The target is an acyl carrier protein from Sporomusaceae.

Target sequence: MDVNEIEKVIRGILAERVPGLKAEDIAPQAELSSLGLDSLAFSWVLADMEEAFDIVMQGSDILHLKTLAAAVEYVAKRLQKA

Starting nanobody, numbered sequentially along the chain: QVQLQESGGGSVQPGGSLTLSCAASGYTSSIYIMGWFRQAPGKENEGVAAINVLFGLTTYADSVKGRFTISRDNAKDTVYLRMNSLKPEDTAIYYCASILRRNRRPDEYDYWGQGTQVTVSS

A model of the two together, with the target as the first chain:
């Protein structure tokens, strides 16, 4: 799965969990915490990512997930190690 | 099955502090979110605070921000609600609740404790 596909999937997850957010409007370098997600909604974004990419995250992985671009890079690296 | 047991409730004067505990037992490795709710007499149940036990992400009701702190001790499968600057309007039965990792329905808590009373009056 290439990074463009990973990004598309992550954008879809974010748009589904944030009312009124369009997937195409997410700036790659914007902090995900600024998108109108409360921590509960962000928890479900992380769970949706685990399911979509068939990965299991650890608590410290959140440090790598601050922006859309970082989340795409994180997933790309995890899939190479699978 | 998950069981939740609250403790730490009691009576305090306005401005006082209490810390509530919620100990989880059973299939606790399945727990993803733990939260606190409260119900005052004649009012609807309201969410107070929640924490993701894996990532440590927290959320609070606006009415308690800056006064209440939720925290976790994963080694004990326990979450805490530290309540400072208590007001009479914080008087309620406080319930612990949990959402399992596989539950994808936000705000639909799977398991509930039996509640602990907090009373703030002079």
């Amino acid at each position: 799965m290439d990074v463009n596909e990973i990004e598309k999937v992550i954008r879809g997850i974010l748009a589904e969990r944030v009312p009124g957010l369009k997937a195409e409007d997410i700036a790659p370098q914007a902090e995900l915490s600024s998108l109108g997600l409360d921590s509960l909604a962000f928890s479900w974004v992380l769970a949706d990512m685990e399911e979509a990419f068939d990965i299991v995250m650890q608590g410290s992985d959140i440090l790598h997930l601050k922006t859309l671009a970082a989340a795409v890079e994180y997933v790309a690296k995890r899939l190479q190690k699978a | 099955q998950v069981q939740l047991q609250e403790s730490g409730g009691g009576s305090v004067q306005p401005g006082g502090s209490l810390t509530l505990s919620c100990a989880a037992s059973g299939y606790t490795s399945s727990i993803y979110i733990m939260g606190w709710f409260r119900q005052a007499p004649g009012k609807e149940n309201e969410g107070v605070a929640a924490i993701n036990v894996l990532f440590g992400l927290t959320t609070y009701a606006d009415s308690v921000k800056g006064r209440f702190t939720i925290s976790r001790d994963n080694a004990k499968d326990t979450v805490y609600l530290r309540m400072n600057s208590l007001k009479p309007e914080d008087t309620a039965i406080y319930y612990c609740a949990s959402i399992l990792r596989r539950n994808r329905r936000p705000d639909e808590y799977d398991y509930w404790g039996q509640g602990t009373q907090v009373t703030v009056s002079s």

All structures here, and every change in binding, are computed predictions that no experiment has confirmed.

## Round 1: Ile33Asn/Leu57Phe/Asp107Glu

This round edits three loops of the nanobody at once. In CDR1, Ile33 lies against the target's Leu40 and Trp44. In CDR2, Leu57 sits among the target's Ser39, Phe42 and Ile62. Asp107, in CDR3, has no steady partner on the target.

The triple edit ranks far worse than the start, which remains the running best. The model no longer places the binder with any confidence, so there are no new contacts to read. A likely contributor is Asn33, which puts a polar group where a greasy side chain met Leu40 and Trp44, but the three edits can't be separated.

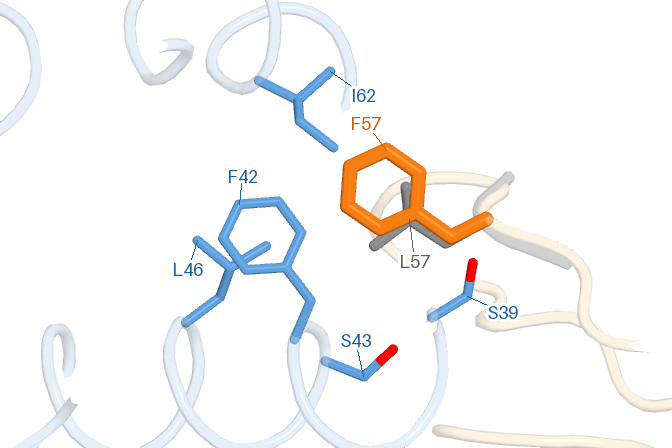
Leu57Phe laid onto the earlier design's pose, with the old side chain in gray, the new one in orange and the target's Ser39, Phe42, Ser43, Leu46 and Ile62 in blue. Only one of the repeated predictions is pictured each time, with dashes for its possible hydrogen bonds; the text counts only contacts that most of the models share.

## Round 2: Leu54Asn/Leu57Glu/Arg104His

Two CDR2 leucines and a CDR3 arginine change together. Leu54 touches the target's Gly59, and Leu57 holds its place by Ser39, Phe42 and Ile62. Arg104 does more: its side chain hydrogen-bonds to the backbone of the target's Ala47 and forms a salt bridge with Glu51.

Computed binding goes down sharply, and the start is still the running best. The predicted pose is unreliable. Glu57 would set a negative charge against Phe42 and Ile62, and His104 carries less positive charge than arginine to offer Glu51. Either could plausibly hurt, and the round doesn't say which matters more.

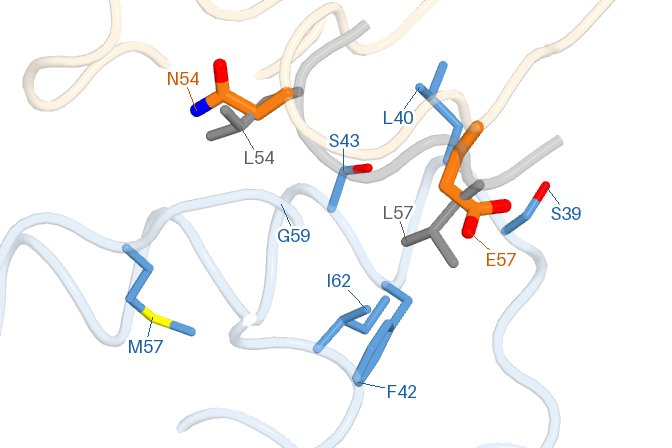
Leu57Glu and Leu54Asn beside the target's Ser39, Leu40, Phe42, Ser43, Met57, Gly59 and Ile62.

## Round 3: Tyr32Asp/Arg104Tyr/Asp107Gly

Tyr32, in CDR1, uses its side chain to hydrogen-bond to the backbone of the target's Ser43, and its ring covers Ser43, Trp44 and Ala47. Arg104 has the Ala47 and Glu51 contacts described in round 2. Asp107 is again a residue without a steady contact.

This version is predicted to bind far more weakly, so the start carries on as the running best. No dependable interface comes out of the model. Tyr104 can't supply the positive charge that Glu51 was paired with, and Asp32 gives up an aromatic ring beside Trp44. Both losses fit the result, though neither is isolated.

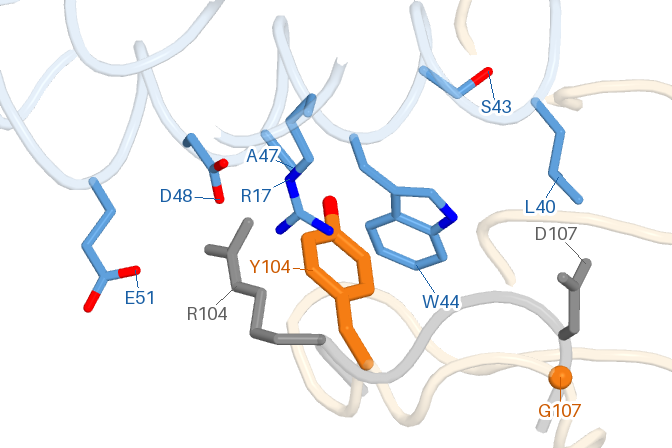
Arg104Tyr and Asp107Gly laid onto the earlier design's pose, near the target's Arg17, Leu40, Ser43, Trp44, Ala47, Asp48 and Glu51.

## Round 4: Tyr32Ile/Thr59Arg/Arg101Tyr

Tyr32 changes again, this time to a greasy residue. Thr59, at the end of the CDR2 contact stretch, only grazes the target's Asp38 and Ser39. Arg101, in CDR3, forms a salt bridge with the target's Glu50.

The design ranks far worse, and the running best is unchanged. The binder's placement can't be trusted here either. Ile32 keeps some bulk but has no polar group to hydrogen-bond to Ser43, and Tyr101 can't form a salt bridge with Glu50. Those are the likeliest costs, with the share of each unknown.

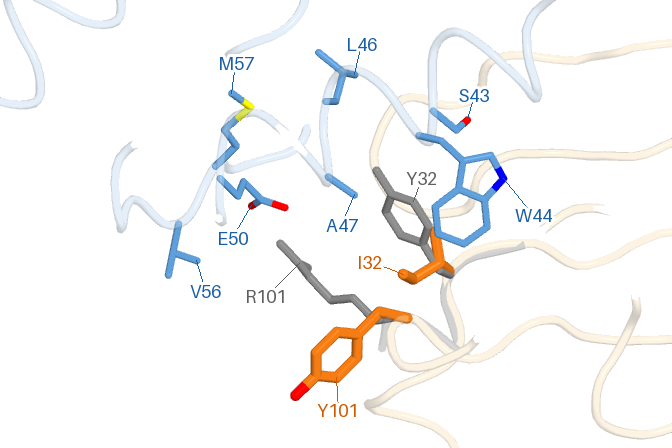
Arg101Tyr and Tyr32Ile laid onto the earlier design's pose, with the target's Ser43, Trp44, Leu46, Ala47, Glu50, Val56 and Met57.

## Round 5: Arg101Lys/Arg105Trp

Both edits are in CDR3. Arg101 pairs with the target's Glu50, while its neighbor Arg105 has no steady contact.

The pair is predicted to strengthen binding and becomes the running best. Lys101 keeps the salt bridge with Glu50. Trp105 now lies against the target's Glu16 and Arg17, a patch the start left unused at this position. The new aromatic surface probably accounts for the gain, since the charge at 101 is conserved. There is one apparent cost: Arg104 now sits close to Arg17, which has the same charge.

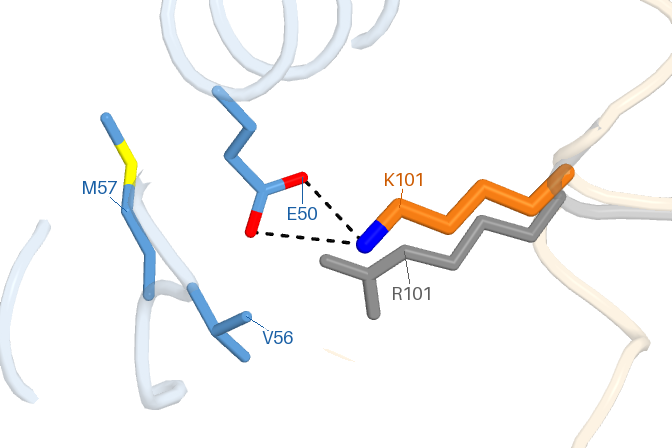
Arg101Lys facing the target's Glu50, Val56 and Met57.

## Round 6: Val53Thr/Leu54Arg

These are neighboring CDR2 residues. Val53 makes no steady contact with the target, and Leu54 rests on Gly59.

The double edit ranks lower than the running best, which stays in place. Arg54 does form a new salt bridge with Glu50, and Pro106 picks up Leu40. Against that, Leu57 loses Ile62, and Trp105 loses both Glu16 and Arg17. Lys101 already pairs with Glu50, so a second positive charge there may add little, while the lost contacts cost something.

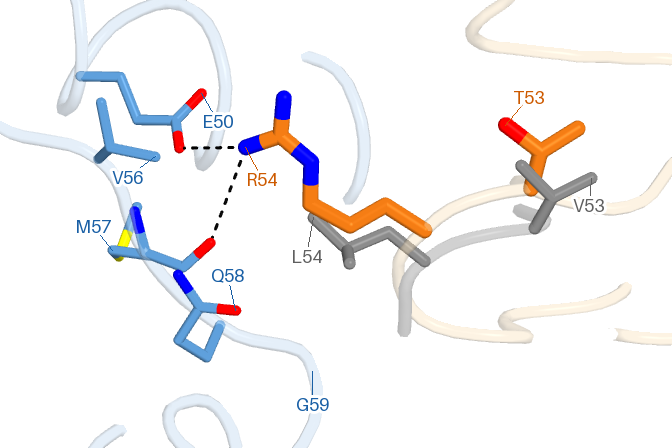
Leu54Arg and Val53Thr near the target's Glu50, Val56, Met57, Gln58 and Gly59.

## Round 7: Ile33Val/Ile99Leu

Both edits swap one greasy residue for another. Ile33 touches Leu40 and Trp44 on the target, and Ile99, in CDR3, also leans on Trp44.

Computed binding drops a long way, and the round 5 design is kept. The model finds no convincing pose. Valine is smaller than isoleucine, and leucine branches differently, so the fit around Trp44 may suffer. Still, the contacts alone don't explain so large a fall from such mild edits.

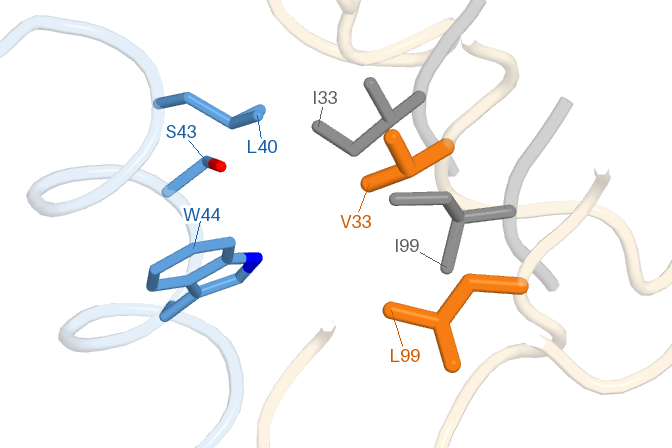
Ile33Val and Ile99Leu around the target's Leu40, Ser43 and Trp44.

## Round 8: Thr58Gln/Arg104Ser

Thr58, in CDR2, hydrogen-bonds to the target's Ser39 through its own backbone. In the running best, Arg104 is a hub: its side chain forms salt bridges with Asp48 and Glu51 and hydrogen-bonds to the backbone of Ala47, while its backbone hydrogen-bonds to Arg17.

The edited design is predicted to bind much more weakly, and the running best holds. Its pose is too uncertain to interpret. Ser104 is short and uncharged, so it can't replace the salt bridges to the two acids, which is the likeliest reason. Any effect of Gln58 is hidden behind it.

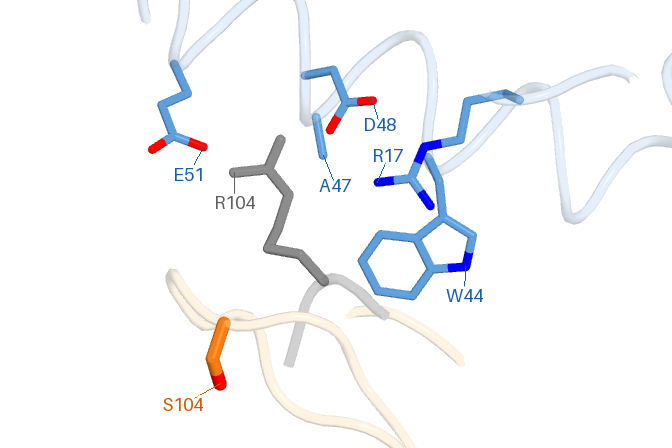
Arg104Ser laid onto the earlier design's pose, with the target's Arg17, Trp44, Ala47, Asp48 and Glu51.

## Round 9: Val53Thr/Leu54Arg/Thr59Leu

The CDR2 pair from round 6 returns with a third edit. Thr59 now touches the target's Leu40. Val53 has no steady contact, and Leu54 still rests on Gly59.

The triple edit ranks about level with the running best, which is not replaced. Arg54 again reaches Glu50, Thr53 contacts nothing steadily, and Leu59 covers Asp38 as well as Leu40. Without Leu59, the same pair ranked worse, so the larger greasy side chain seems to offset the pair's cost.

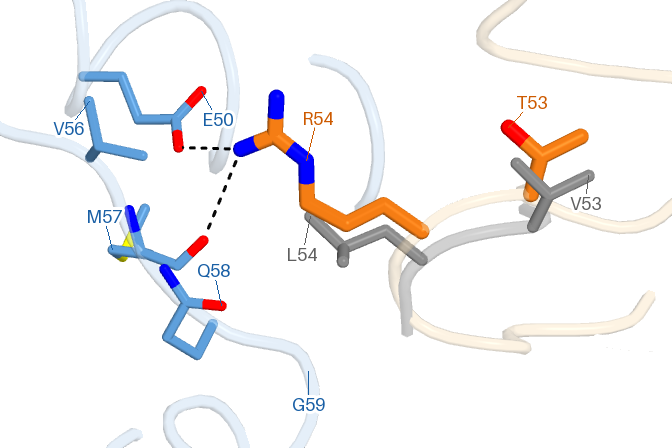
Leu54Arg and Val53Thr, drawn with the target's Glu50, Val56, Met57, Gln58 and Gly59.

## Round 10: Thr59Leu/Leu100Ser

Thr59Leu is tried without the position 53 and 54 edits, alongside a CDR3 edit. Thr59 touches Leu40, and Leu100 only brushes Trp44.

The result ranks better and is the new running best. Leu59 spreads over Asp38 and Leu40, while Ser100 makes the same faint contact with Trp44 as leucine did. Ile33 loses its contact with Trp44 but keeps Leu40. Added greasy contact at Leu40 is the likely source of the gain, in line with round 9, though Ser100 may contribute.

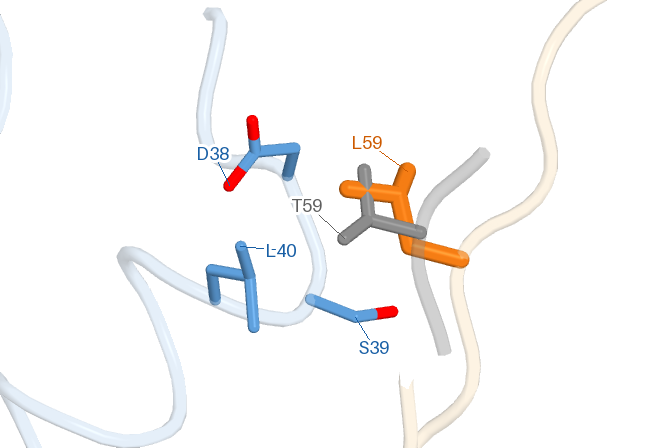
Thr59Leu beside the target's Asp38, Ser39 and Leu40.

## Round 11: Leu54Ile/Leu57Ile/Tyr109Glu

Two CDR2 leucines become isoleucines, and a CDR3 tyrosine becomes an acid. Leu54 makes slight contact with Met57 and Gly59, Leu57 is set against Phe42 and Ile62, and Tyr109 just reaches Leu40.

This design ranks far worse, leaving the round 10 design as the running best. The prediction gives no reliable interface. Isoleucine is as greasy as leucine but shaped differently, which may matter at the better-filled position 57. Glu109 also brings a charge near Leu40, and the round can't tell these effects apart.

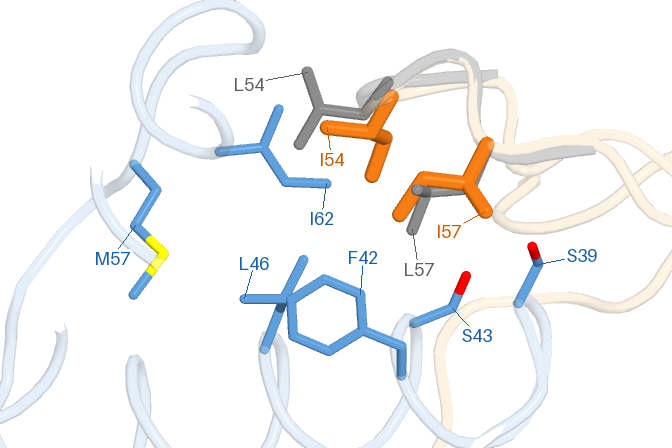
Leu57Ile and Leu54Ile laid onto the earlier design's pose, around the target's Ser39, Phe42, Ser43, Leu46, Met57 and Ile62.

## Round 12: Asn52Ala/Leu54Gly/Pro106Ile

Asn52, in CDR2, hydrogen-bonds to the target's Ser43. Leu54 has its light contact with Met57 and Gly59, and Pro106, in CDR3, sits on Trp44.

The three edits together are predicted to weaken binding greatly, and the running best survives. No pose stands out as credible. Ala52 has no side-chain group for a hydrogen bond to Ser43, a plausible loss, but Gly54 and Ile106 change the surface too.

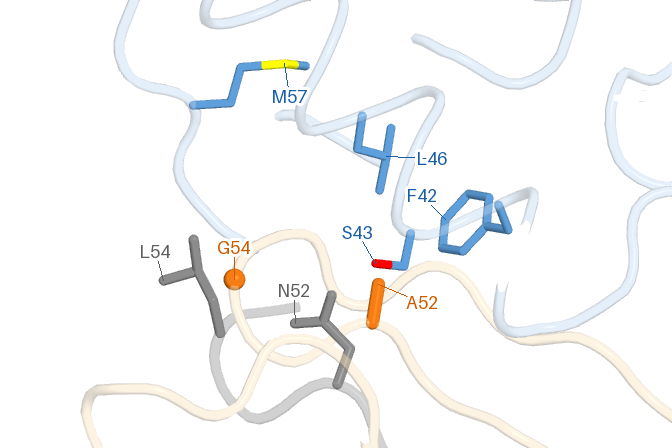
Leu54Gly and Asn52Ala near the target's Phe42, Ser43, Leu46 and Met57.

## Round 13: Leu59Thr/Trp105Arg

This round puts the starting residues back at two positions. Leu59 covers Asp38 and Leu40, and Trp105 lies against Glu16 and Arg17.

Computed binding goes down, and the running best keeps both residues. Thr59 retains only Leu40, and Arg105 finds no steady partner. Ile33 regains Trp44, which evidently doesn't make up the difference. The loss fits the idea that greasy and aromatic surface at these two positions helps, without dividing the credit.

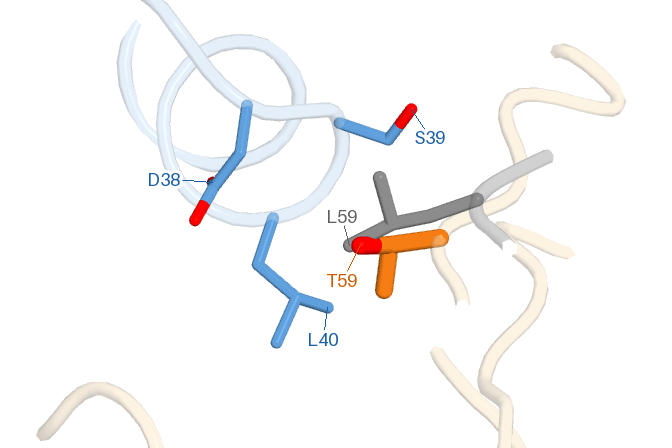
Leu59Thr with the target's Asp38, Ser39 and Leu40.

## Round 14: Arg104Gln/Trp105Tyr

Both edits fall on adjacent CDR3 residues. Arg104 forms salt bridges with Asp48 and Glu51, and Trp105 covers Glu16 and Arg17.

The pair ranks far worse, so the running best stays. The model can't settle on an interface. Gln104 is polar but uncharged, so the salt bridges can't form, and that is the likelier cause. Tyr105 is still aromatic, though smaller than tryptophan.

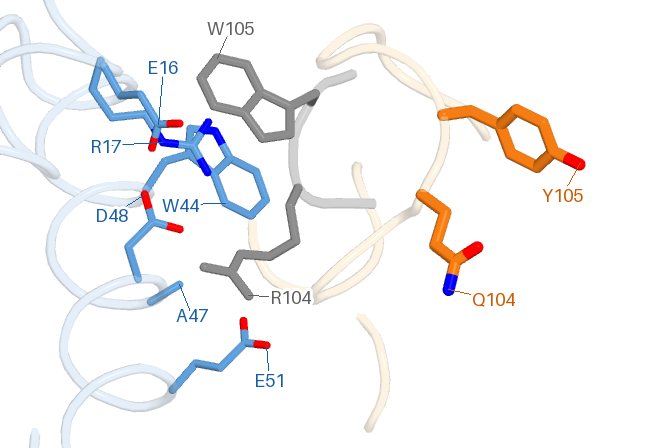
Arg104Gln and Trp105Tyr laid onto the earlier design's pose, by the target's Glu16, Arg17, Trp44, Ala47, Asp48 and Glu51.

## Round 15: Asn52Gln/Asn103Val

Asn52 hydrogen-bonds to Ser43, and Asn103, in CDR3, has a marginal contact with Trp44.

Predicted binding is much weaker, and nothing is carried forward. The pose is again unreliable. Gln52 has the same polar group on a longer side chain, which may not fit opposite Ser43. Val103 could also be at fault.

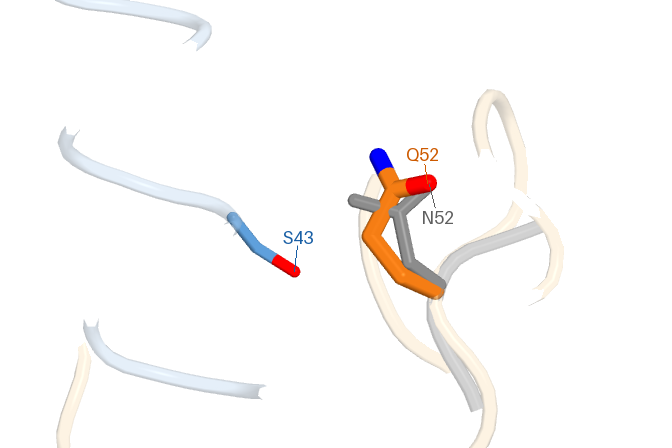
Asn52Gln laid onto the earlier design's pose, facing the target's Ser43.

## Round 16: Leu54Phe/Leu57Gln/Arg104Tyr

Leu54 lightly touches Met57 and Gly59, Leu57 meets Phe42 and Ile62, and Arg104 is bound to Asp48 and Glu51.

The combination ranks far lower than the running best, which is retained. The binder has no believable placement. Tyr104 gives up the charge facing two acids, and Gln57 puts a polar group against greasy residues; both probably count against it.

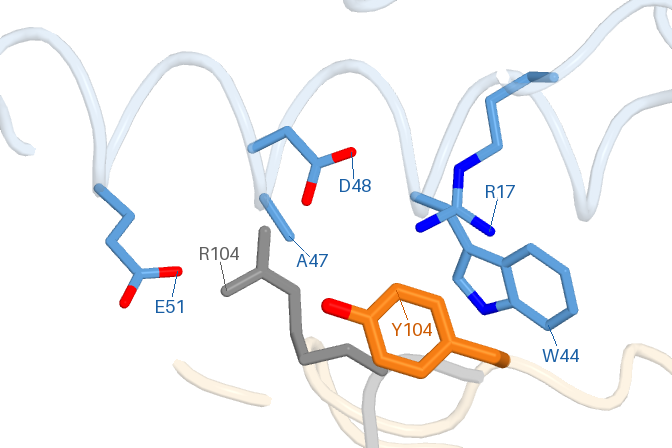
Arg104Tyr with the target's Arg17, Trp44, Ala47, Asp48 and Glu51.

## Round 17: Leu54Arg/Lys101Ile/Arg102Glu

Leu54 has only its slight contact with Met57 and Gly59. Lys101 holds the salt bridge to Glu50, and Arg102 has no steady contact.

The design is predicted to bind more tightly and becomes the running best. Arg54 takes over the salt bridge with Glu50, Ile101 grazes Trp44, and Glu102 stays without a steady partner. Arg104 loses its contact with Trp44. One reading is that Arg54 works better here than in round 6 because Lys101 no longer competes for the same acid, but the edits weren't tested separately.

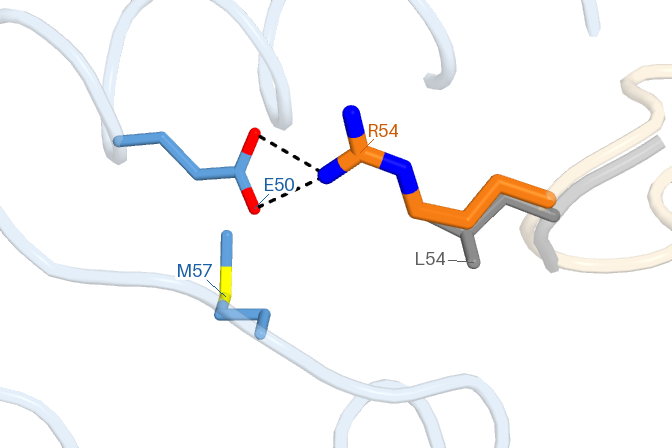
Leu54Arg reaching toward the target's Glu50 and Met57.

## Where the design ends up

The round 17 design is the overall best and ranks far better than the start. It carries Leu54Arg, Thr59Leu, Leu100Ser, Arg101Ile, Arg102Glu and Arg105Trp.

Final nanobody sequence: QVQLQESGGGSVQPGGSLTLSCAASGYTSSIYIMGWFRQAPGKENEGVAAINVRFGLTLYADSVKGRFTISRDNAKDTVYLRMNSLKPEDTAIYYCASISIENRWPDEYDYWGQGTQVTVSS

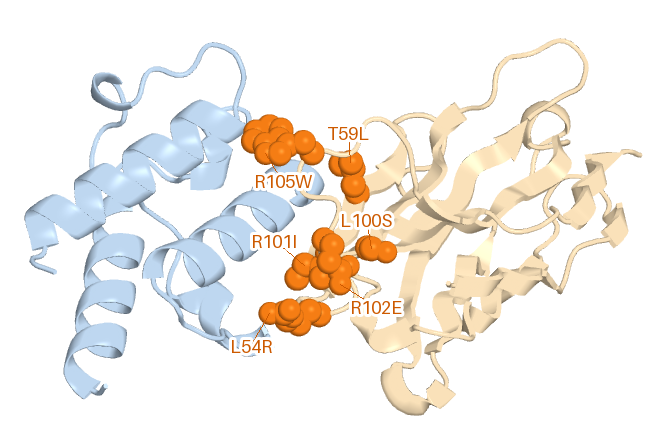
The whole final complex, with the target in pale blue, the binder in pale orange and the side chains that differ from the start as orange spheres.

## What this target wants from a binder

The predictions favor a greasy center with charged contacts around it. Tyr32, Ile33, Ile99 and Pro106 cover the target's Leu40 and Trp44 region, and every design that changes one of them does far worse. Leu57 fits by Phe42 and Ile62; phenylalanine, isoleucine, glutamate and glutamine all appear in failed combinations. Asn52, next to Ser43, likewise has no successful replacement. Because these edits always came in groups, they are good reasons for caution, not proof that each residue is essential.

The target's acids favor positive charge. Arg104 faces Asp48 and Glu51, and designs with histidine, tyrosine, serine or glutamine there all fall far behind. Glu50 seems content with one partner, from either position 101 or position 54; supplying both gave no gain.

At the edges, the predictions favor a large greasy residue at 59, near Asp38 and Leu40, and tryptophan at 105, against Glu16 and Arg17. The best places to explore are positions with weak contacts. The edits to avoid are those that put polar or charged groups into the greasy center, or remove the charge at 104.